The target is a putative gamma-glutamylcyclotransferase from a fungus of the order Sordariales, and the sequence used may be only one domain of the protein.

Target sequence: MSTTTSNNPNPNPNTPAAPSGPGSTKIAGRLELLSRQNRYQPPLSSSSSARSSPFPTHLGLFAYGTLTIDAVMHALLDRVPPSTLTSAPGWRAAGLPDLPYPGLVTDPTSVAPGRAYNDLTEREWAILDSFENPKYDVARVTLASGAEALAYIWPADPPALTTTWTVDFIDTEGMEDYLAMCVEFRQDWEESQRSKTS

The binder was a 119-residue nanobody, numbered here sequentially along the chain rather than by an antibody scheme.

Starting design: QVQLVESGGGLVQAGGSLRLSCAASGSIYFQNNMGWYRQAPGKQRELVAAIIGGWLKKYADSVKGRFTISRDNAKNTVYLQMNSLKPGDTAVYYCNLLDYIRGEVYDYWGQGTQVTVSS

Predicted complex (target, then binder):
């Protein structure tokens, strides 16, 4: 990335004589950062279990972002699962650089509002994990009720913003586009599952 | 490793139209950021249009109403329909893919395609 103003390269690049990657002339130092391999692992998309980690699979989901929107859940799951309004002390639903959706980060002085979903099926967990997993990690969080839940949390890099995200941030046109994407995702997920149906 | 394949540039008279395509190959997740930047000689590279997070469309003020970005998520392909072209749109247009996967940043650029708008 450029050292000047954006995630683009700076104006004085040292480009190799032959292209060794993308056609950018400004990102030599950033190329070293970006040379890490993509480590996407979709382990939950190929099994009936929602989790293969040490986290208990009986825990519910704490949602703090777009999954709290009924239309989004309906697009992904073909229903709106029952939920309870709640919060997660010690966490913040943070704005993310150049992204319209939030990430959950630790913040000892904050309380993240959200919803607890305690009736997700294993199939529904698999759908949600496939939808969120490439960008988020999963962590156990303690809710204000004292109950524990799983949440999709934001990794530390790139850092989240100091702002707090709210669902009102998404305007009408953005919501229509987001819902269309959710529908497309669910259709693709269903297609990928047809080879596994007995 | 992601490769970006661009097409659709060329020479066109002012008022004309062009359609750019950029296909991403490789194993990528659809909620990435894909879009187009442009750079004229002696100028800084600037955003033209992008689809952020797989869904949110953004445009530079100078192209709003004339350019339309779209994306076919199944093919990992982004398109830029450029209408009512002006000589000021003359530039090399670069496809960019920026993705955030489990805390890692992936930033890929195409080799660029020349768009020349004659008056």
């Amino acid at each position: 990335m450029s050292t000047t103003t954006s995630n683009n390269p700076n104006p004085n690049p040292n480009t190799p004589a032959a292209p060794s990657g993308p056609g950018s002339t400004k990102i030599a130092g950033r190329l070293e950062l970006l040379s890490r391999q993509n480590r996407y692992q979709p382990p939950l998309s190929s099994s009936s279990s929602a989790r293969s980690s040490p986290f208990p699979t009986h825990l519910g989901l704490f949602a703090y972002g777009t999954l709290t929107i009924d239309a989004v859940m309906h697009a992904l799951l073909d229903r709106v699962p029952p939920s309870t309004l709640t919060s997660a002390p010690g966490w913040r639903a943070a704005g993310l650089p150049d992204l319209p959706y939030p990430g959950l980060v630790t913040d000892p002085t904050s309380v993240a509002p959200g919803r607890a979903y305690n009736d997700l099926t294993e199939r529904e967990w698999a759908i949600l994990d496939s939808f969120e997993n490439p960008k988020y990690d999963v962590a156990r969080v303690t809710l204000a009720s004292g109950a524990e839940a799983l949440a999709y949390i934001w990794p530390a890099d790139p850092p989240a913003l100091t702002t707090t995200w709210t669902v009102d941030f998404i305007d009408t046109e953005g919501m229509e586009d987001y819902l269309a994407m959710c529908v497309e995702f669910r259709q693709d997920w269903e297609e990928s599952q047809r080879s596994k149906t007995s | 490793q992601v490769q970006l394949v661009e097409s659709g540039g060329g020479l066109v008279q002012a008022g004309g139209s062009l359609r750019l395509s950029c296909a991403a190959s490789g194993s990528i997740y659809f909620q990435n950021n894909m879009g187009w930047y442009r750079q004229a000689p002696g100028k800084q590279r600037e955003l033209v249009a992008a689809i952020i997070g797989g869904w949110l469309k953004k445009y530079a003020d100078s192209v709003k109403g004339r350019f339309t970005i779209s994306r076919d998520n199944a093919k990992n392909t982004v398109y830029l329909q450029m209408n009512s072209l002006k000589p000021g749109d003359t530039a090399v247009y670069y496809c960019n893919l920026l993705d955030y996967i489990r805390g890692e940043v992936y930033d890929y650029w195409g080799q660029g395609t020349q768009v020349t708008v004659s008056s």

The site combined a helical surface (including target F131, Y178, M181, E184 and F185), loops carrying L99, P100, P134 and K135, and the strand residue D137. All structures and outcomes below were computed, not measured. The starting design served as the first lead.

## Trial 1: Y29M/W55D

Relative to the current lead, Y29M/W55D was predicted to bind worse. Binder Y29, in CDR1, had hydrogen-bonded to the backbone of target F131 and rested against P134. W55, in CDR2, had covered target P100, I170, G174, D177, Y178 and M181. The variant could not be placed reliably. Aspartate plausibly suited this patch poorly, being small and charged like nearby D177, although methionine also gave up the tyrosine hydroxyl.

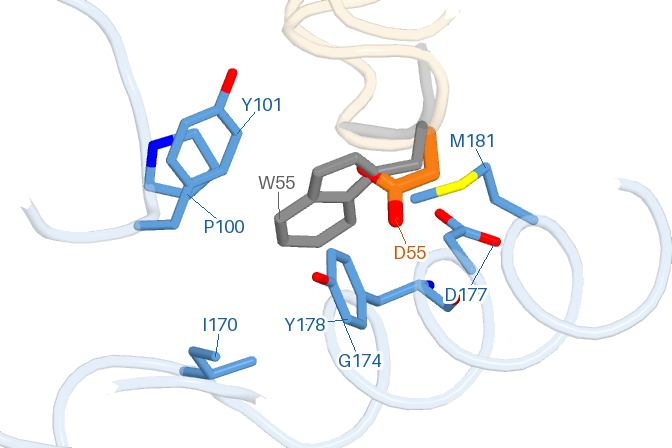
W55D near target P100, D177, Y178 and M181, with the old side chain gray, the new one orange and target residues blue. In every panel, a dashed line is a polar contact in that particular model; the text counts only contacts that most of the models share.

## Trial 2: D107G/Y108F

With D107G/Y108F applied, predicted binding went down sharply. Both positions lay in CDR3, where D107 had no stable target contact and Y108 only grazed target P22. No dependable pose emerged, and such sparse contacts did not explain the loss. Glycine may have loosened the loop.

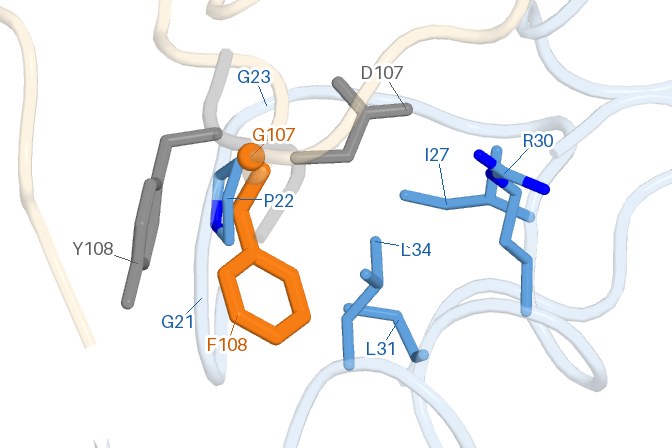
D107G/Y108F near target G21, P22 and G23.

## Trial 3: Y29S/D99E

The Y29S/D99E variant's predicted affinity rose far above that of the current lead. Serine kept the contact with target P134 but lost the hydrogen bond to F131, and glutamate at CDR3 position 99 did not retain the aspartate's salt bridge to target K135.

The binder also shifted. Its F30 left target F131 and gained E184 and D188, while its Q31 packed against F131. A smaller residue at 29 may have let CDR1 settle against the helical surface, but neither substitution was tested alone. Both were carried forward as the new lead.

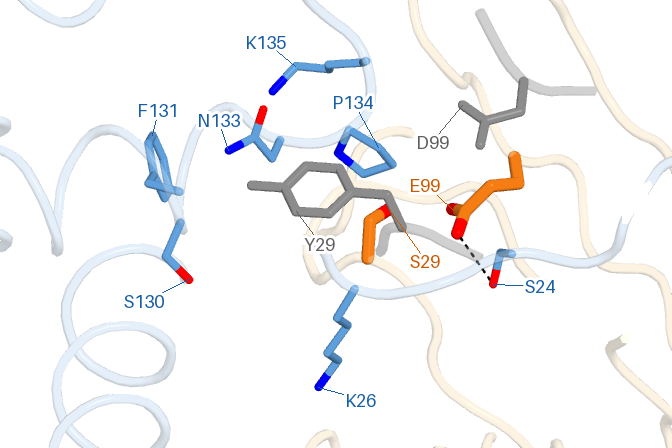
Y29S/D99E near target F131, P134 and K135.

## Trial 4: Y100K/Y106F

In the model, taking on Y100K/Y106F brought a large loss of binding. Binder Y100, in CDR3, had lain against target L99, K135 and W154, whereas Y106 had no lasting contact. The variant's position was uncertain. Lysine would have replaced a broad ring with a positive charge beside K135, a likely but unisolated cause.

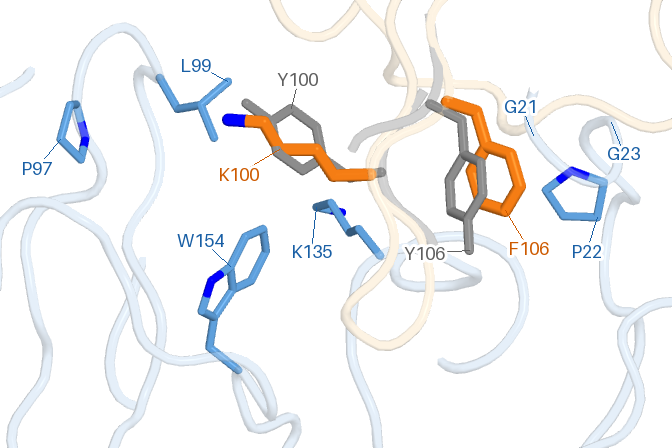
Y100K/Y106F near target P22, L99, K135 and W154.

## Trial 5: W55E/Y100F

The W55E/Y100F variant's computed affinity decreased greatly. Binder W55 had spanned target P100, G174, D177, Y178 and M181, and no reliable pose remained. Phenylalanine preserved the ring that had faced target L99 and W154, so suspicion fell more on glutamate, which again offered an acid to a largely nonpolar patch bordered by D177.

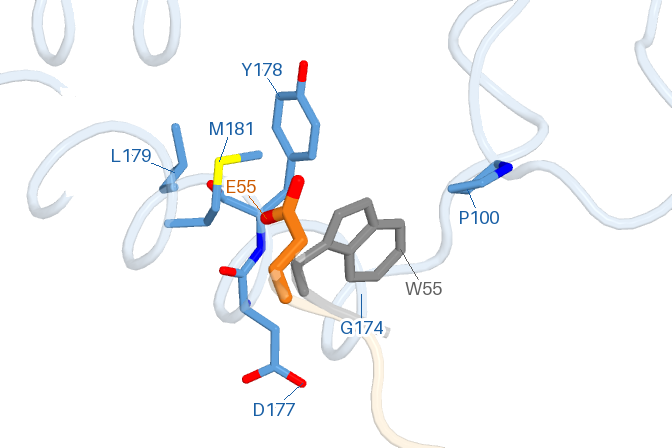
W55E near target P100, D177, Y178 and M181.

## Trial 6: W55L/I101Y

W55L/I101Y was predicted to bind far worse than the current lead, and its binding mode was unresolved. Leucine kept position 55 hydrophobic but had much less surface to lay across target P100, Y178 and M181. In CDR3, tyrosine may have been too bulky where I101 had met target P134. Either could account for the result.

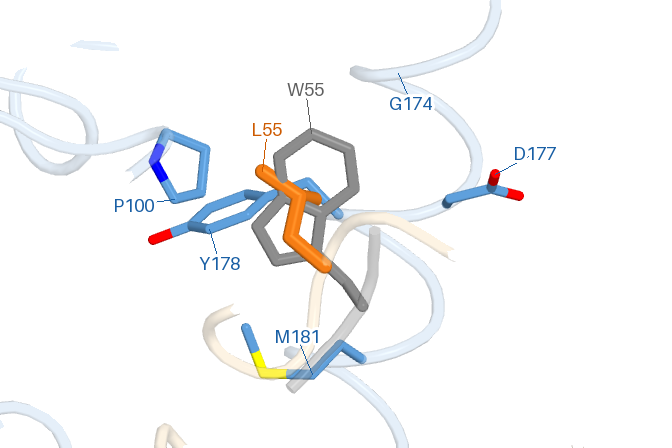
W55L near target P100, Y178 and M181.

## Trial 7: Q31Y/W55Y

When Q31Y/W55Y was applied, modelled binding fell steeply. Binder Q31 had hydrogen-bonded to the backbone of target F131 while packing against F131, K135 and M181. The variant had no trustworthy placement. A rigid ring may not have fitted the glutamine's space, and tyrosine at 55 may have covered less than tryptophan's double ring.

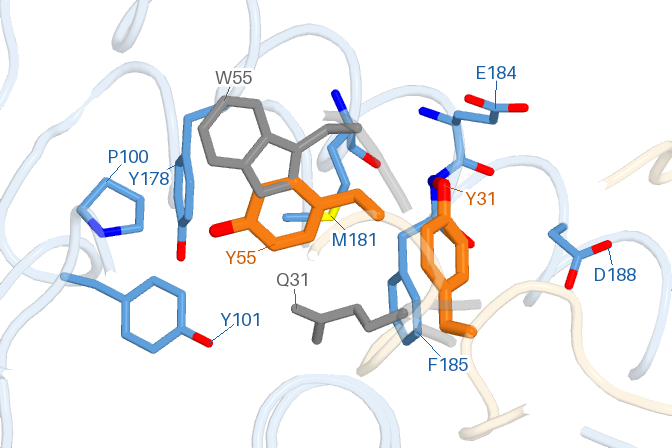
Q31Y/W55Y near target P100, Y178 and M181.

## Trial 8: S29V/Y106R

The predicted affinity of S29V/Y106R sank far below that of the current lead. Valine touched target P134 as serine had, and position 106 still made no consistent contact. The pose moved, however, and binder F30 lost target E184. The branched valine may have displaced CDR1, though this small contact change did not fully explain so large a drop.

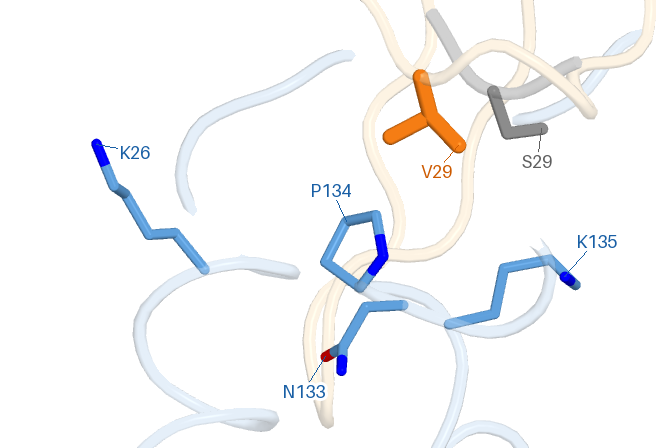
S29V near target N133, P134 and K135.

## Trial 9: Q31M/I52L

Adopting Q31M/I52L led to a predicted loss of binding. Methionine kept the packing against target F131, K135 and M181 but not the hydrogen bond to the F131 backbone. In CDR2, leucine packed against target P100, which isoleucine had only brushed. The binder shifted and its F30 lost target D188. The added nonpolar contact apparently did not make up for these losses.

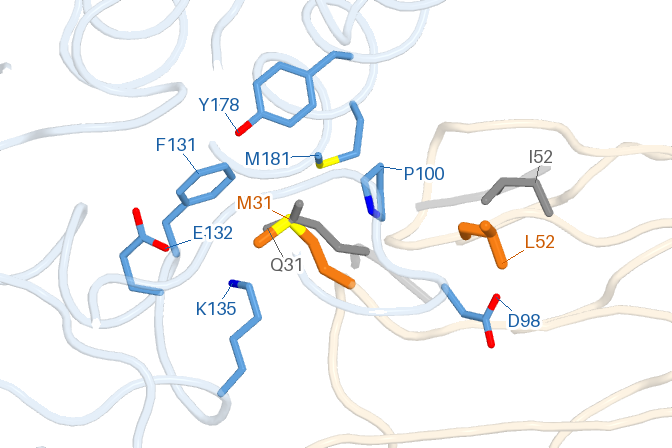
Q31M/I52L near target P100, F131, K135 and M181.

## Trial 10: G54L/I101S

The G54L/I101S variant's modelled affinity decreased markedly, leaving no well-defined pose. Binder G54, in CDR2, had just reached target M181, and a leucine there may have crowded the helix or strained the loop. Serine at 101 also removed most of the nonpolar surface that had met target P134.

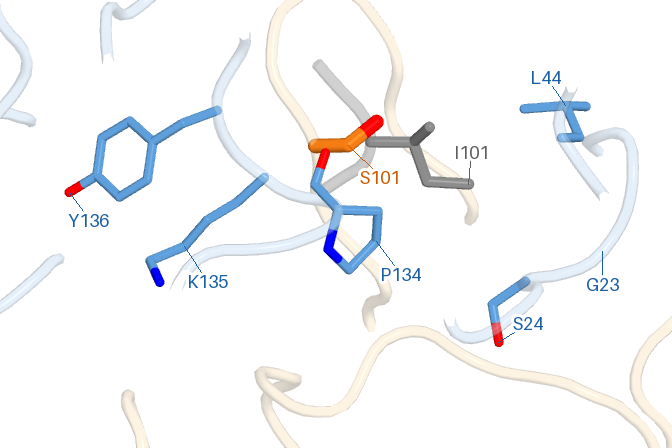
I101S near target P134, K135 and Y136.

## Trial 11: S29D/Y108R

Compared with the current lead, S29D/Y108R was expected to bind much worse. Aspartate kept target P134 and added a salt bridge to K135, while arginine lost the tyrosine's faint contact with target G23 and S24. The binder moved, and its F30 lost both E184 and D188. The new charge pair may have drawn CDR1 away from the helix, though the arginine could also have contributed.

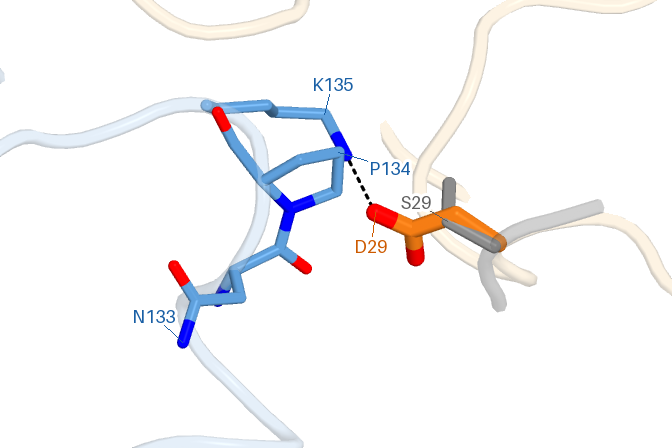
S29D near target N133, P134 and K135.

## Trial 12: I101V/Y108P

With I101V/Y108P in place, computed binding dropped a long way, and the binder could not be positioned with confidence. Valine removed just one carbon from the side chain against target P134. Y108 had only skimmed target G23 and S24, but proline restricts the backbone and lacks an amide hydrogen, so it may have distorted the base of CDR3.

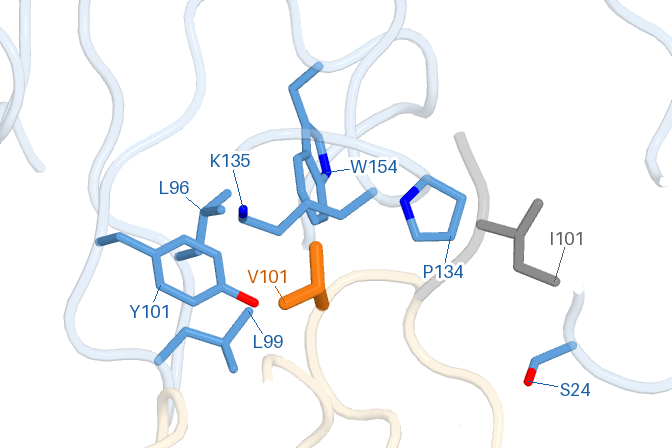
I101V near target L99, P134 and K135.

## Trial 13: F30L/Y108S

The F30L/Y108S variant's predicted affinity fell below that of the current lead. Binder F30 had packed against target M181, E184, F185 and D188. In a shifted pose, leucine held the first three but not D188, and serine at 108 made no stable contact. Leucine seemed only a partial stand-in for the ring, although its effect was not separated from the serine's.

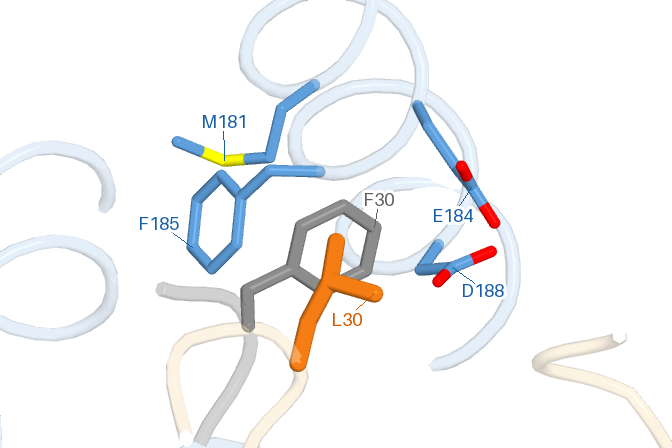
F30L near target M181, E184, F185 and D188.

## Trial 14: Q31H/E99D

Introducing Q31H/E99D resulted in a large predicted loss of binding. Binder E99 had no steady target contact, and aspartate restored the residue that had originally paired with target K135. With no reliable pose, there was no evidence that this bridge returned. Histidine can form hydrogen bonds, but may have lacked glutamine's reach and flexibility toward the backbone of target F131.

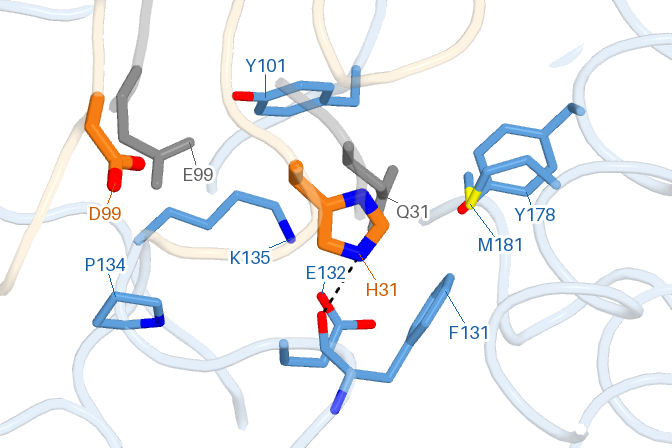
Q31H/E99D near target F131, K135 and M181.

## Trial 15: F30V/Y106Q

The computed affinity of F30V/Y106Q decreased substantially. The pose changed, and valine kept only target F185, losing M181, E184 and D188. Glutamine at 106 gained just a glancing contact with target S20. Together with the leucine variant, this suggested that shrinking position 30 progressively uncovered the helical surface, though each variant had a second substitution.

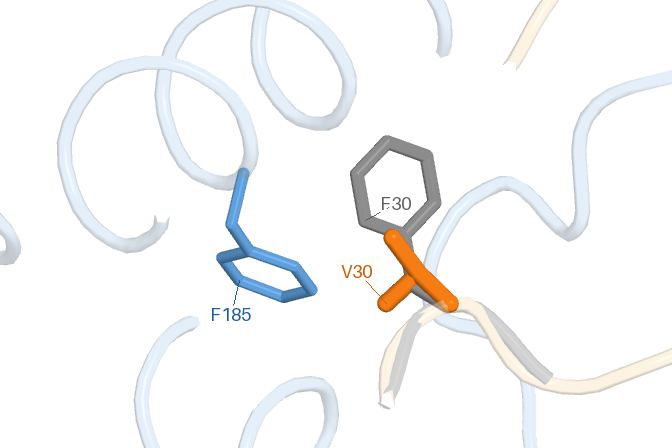
F30V near target F185.

## Trial 16: I101V/Y108F

Relative to the current lead, I101V/Y108F was predicted to bind better. Valine stayed against target P134, and phenylalanine had no steady contact where tyrosine had grazed G23 and S24. As the pose adjusted, binder I52 packed against target P100, and binder Y100 gained a backbone-to-backbone hydrogen bond with K135. The shorter valine may have let CDR3 approach more closely, but the credit belonged to the pair, which was carried forward.

This variant differed from that of trial 12 only at 108, so proline in place of phenylalanine accounted for the gap between them. Y108F had also appeared in trial 2, which suggested that D107G or the earlier background caused that loss.

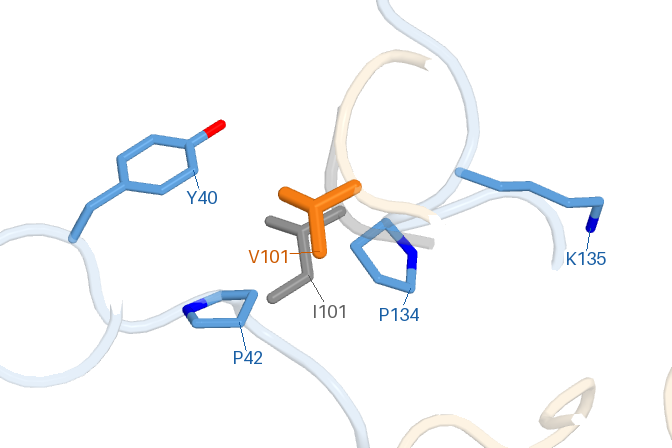
I101V near target Y40, P134 and K135.

## Final design and target preferences

The best design overall was Y29S/D99E/I101V/Y108F. It was predicted to bind far better than the start, with moderate confidence in the modelled interface.

Final design: QVQLVESGGGLVQAGGSLRLSCAASGSISFQNNMGWYRQAPGKQRELVAAIIGGWLKKYADSVKGRFTISRDNAKNTVYLQMNSLKPGDTAVYYCNLLEYVRGEVYDFWGQGTQVTVSS

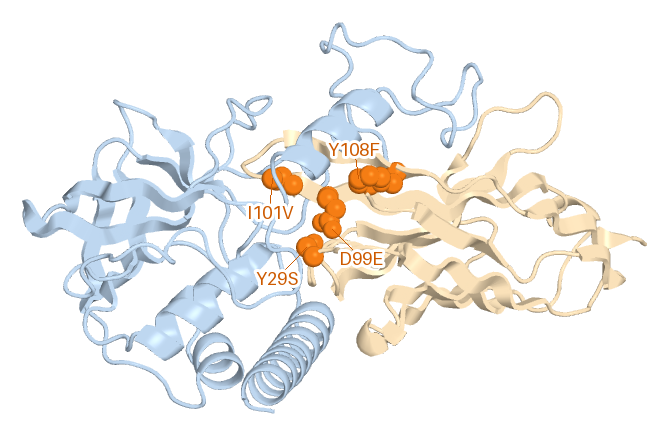
The final complex, with the target pale blue, the binder pale orange and side chains that differ from the start as orange spheres.

The predictions favored three aromatic anchors on the binder: F30 against target M181, E184, F185 and D188, W55 across the patch from P100 to Y178 and M181, and Y100 against L99, K135 and W154. They also favored glutamine at 31, hydrogen-bonding to the F131 backbone, and serine at 29 with a compact hydrophobic residue at 101, both beside target P134. In the final model, the backbone of binder Y100, R102 and G103 hydrogen-bonded to that of target K135, so preserving the shape of CDR3 appeared important. The best design also had glutamate at 99 and phenylalanine at 108, neither in steady contact with the target.

The predictions disfavored variants with smaller or acidic residues at 55, smaller ones at 30, replacements for Q31, lysine at 100, or glycine at 107 or proline at 108. A salt bridge to target K135 was not enough to make a design better. Since every trial paired two substitutions, most of these single-position preferences remained inferences.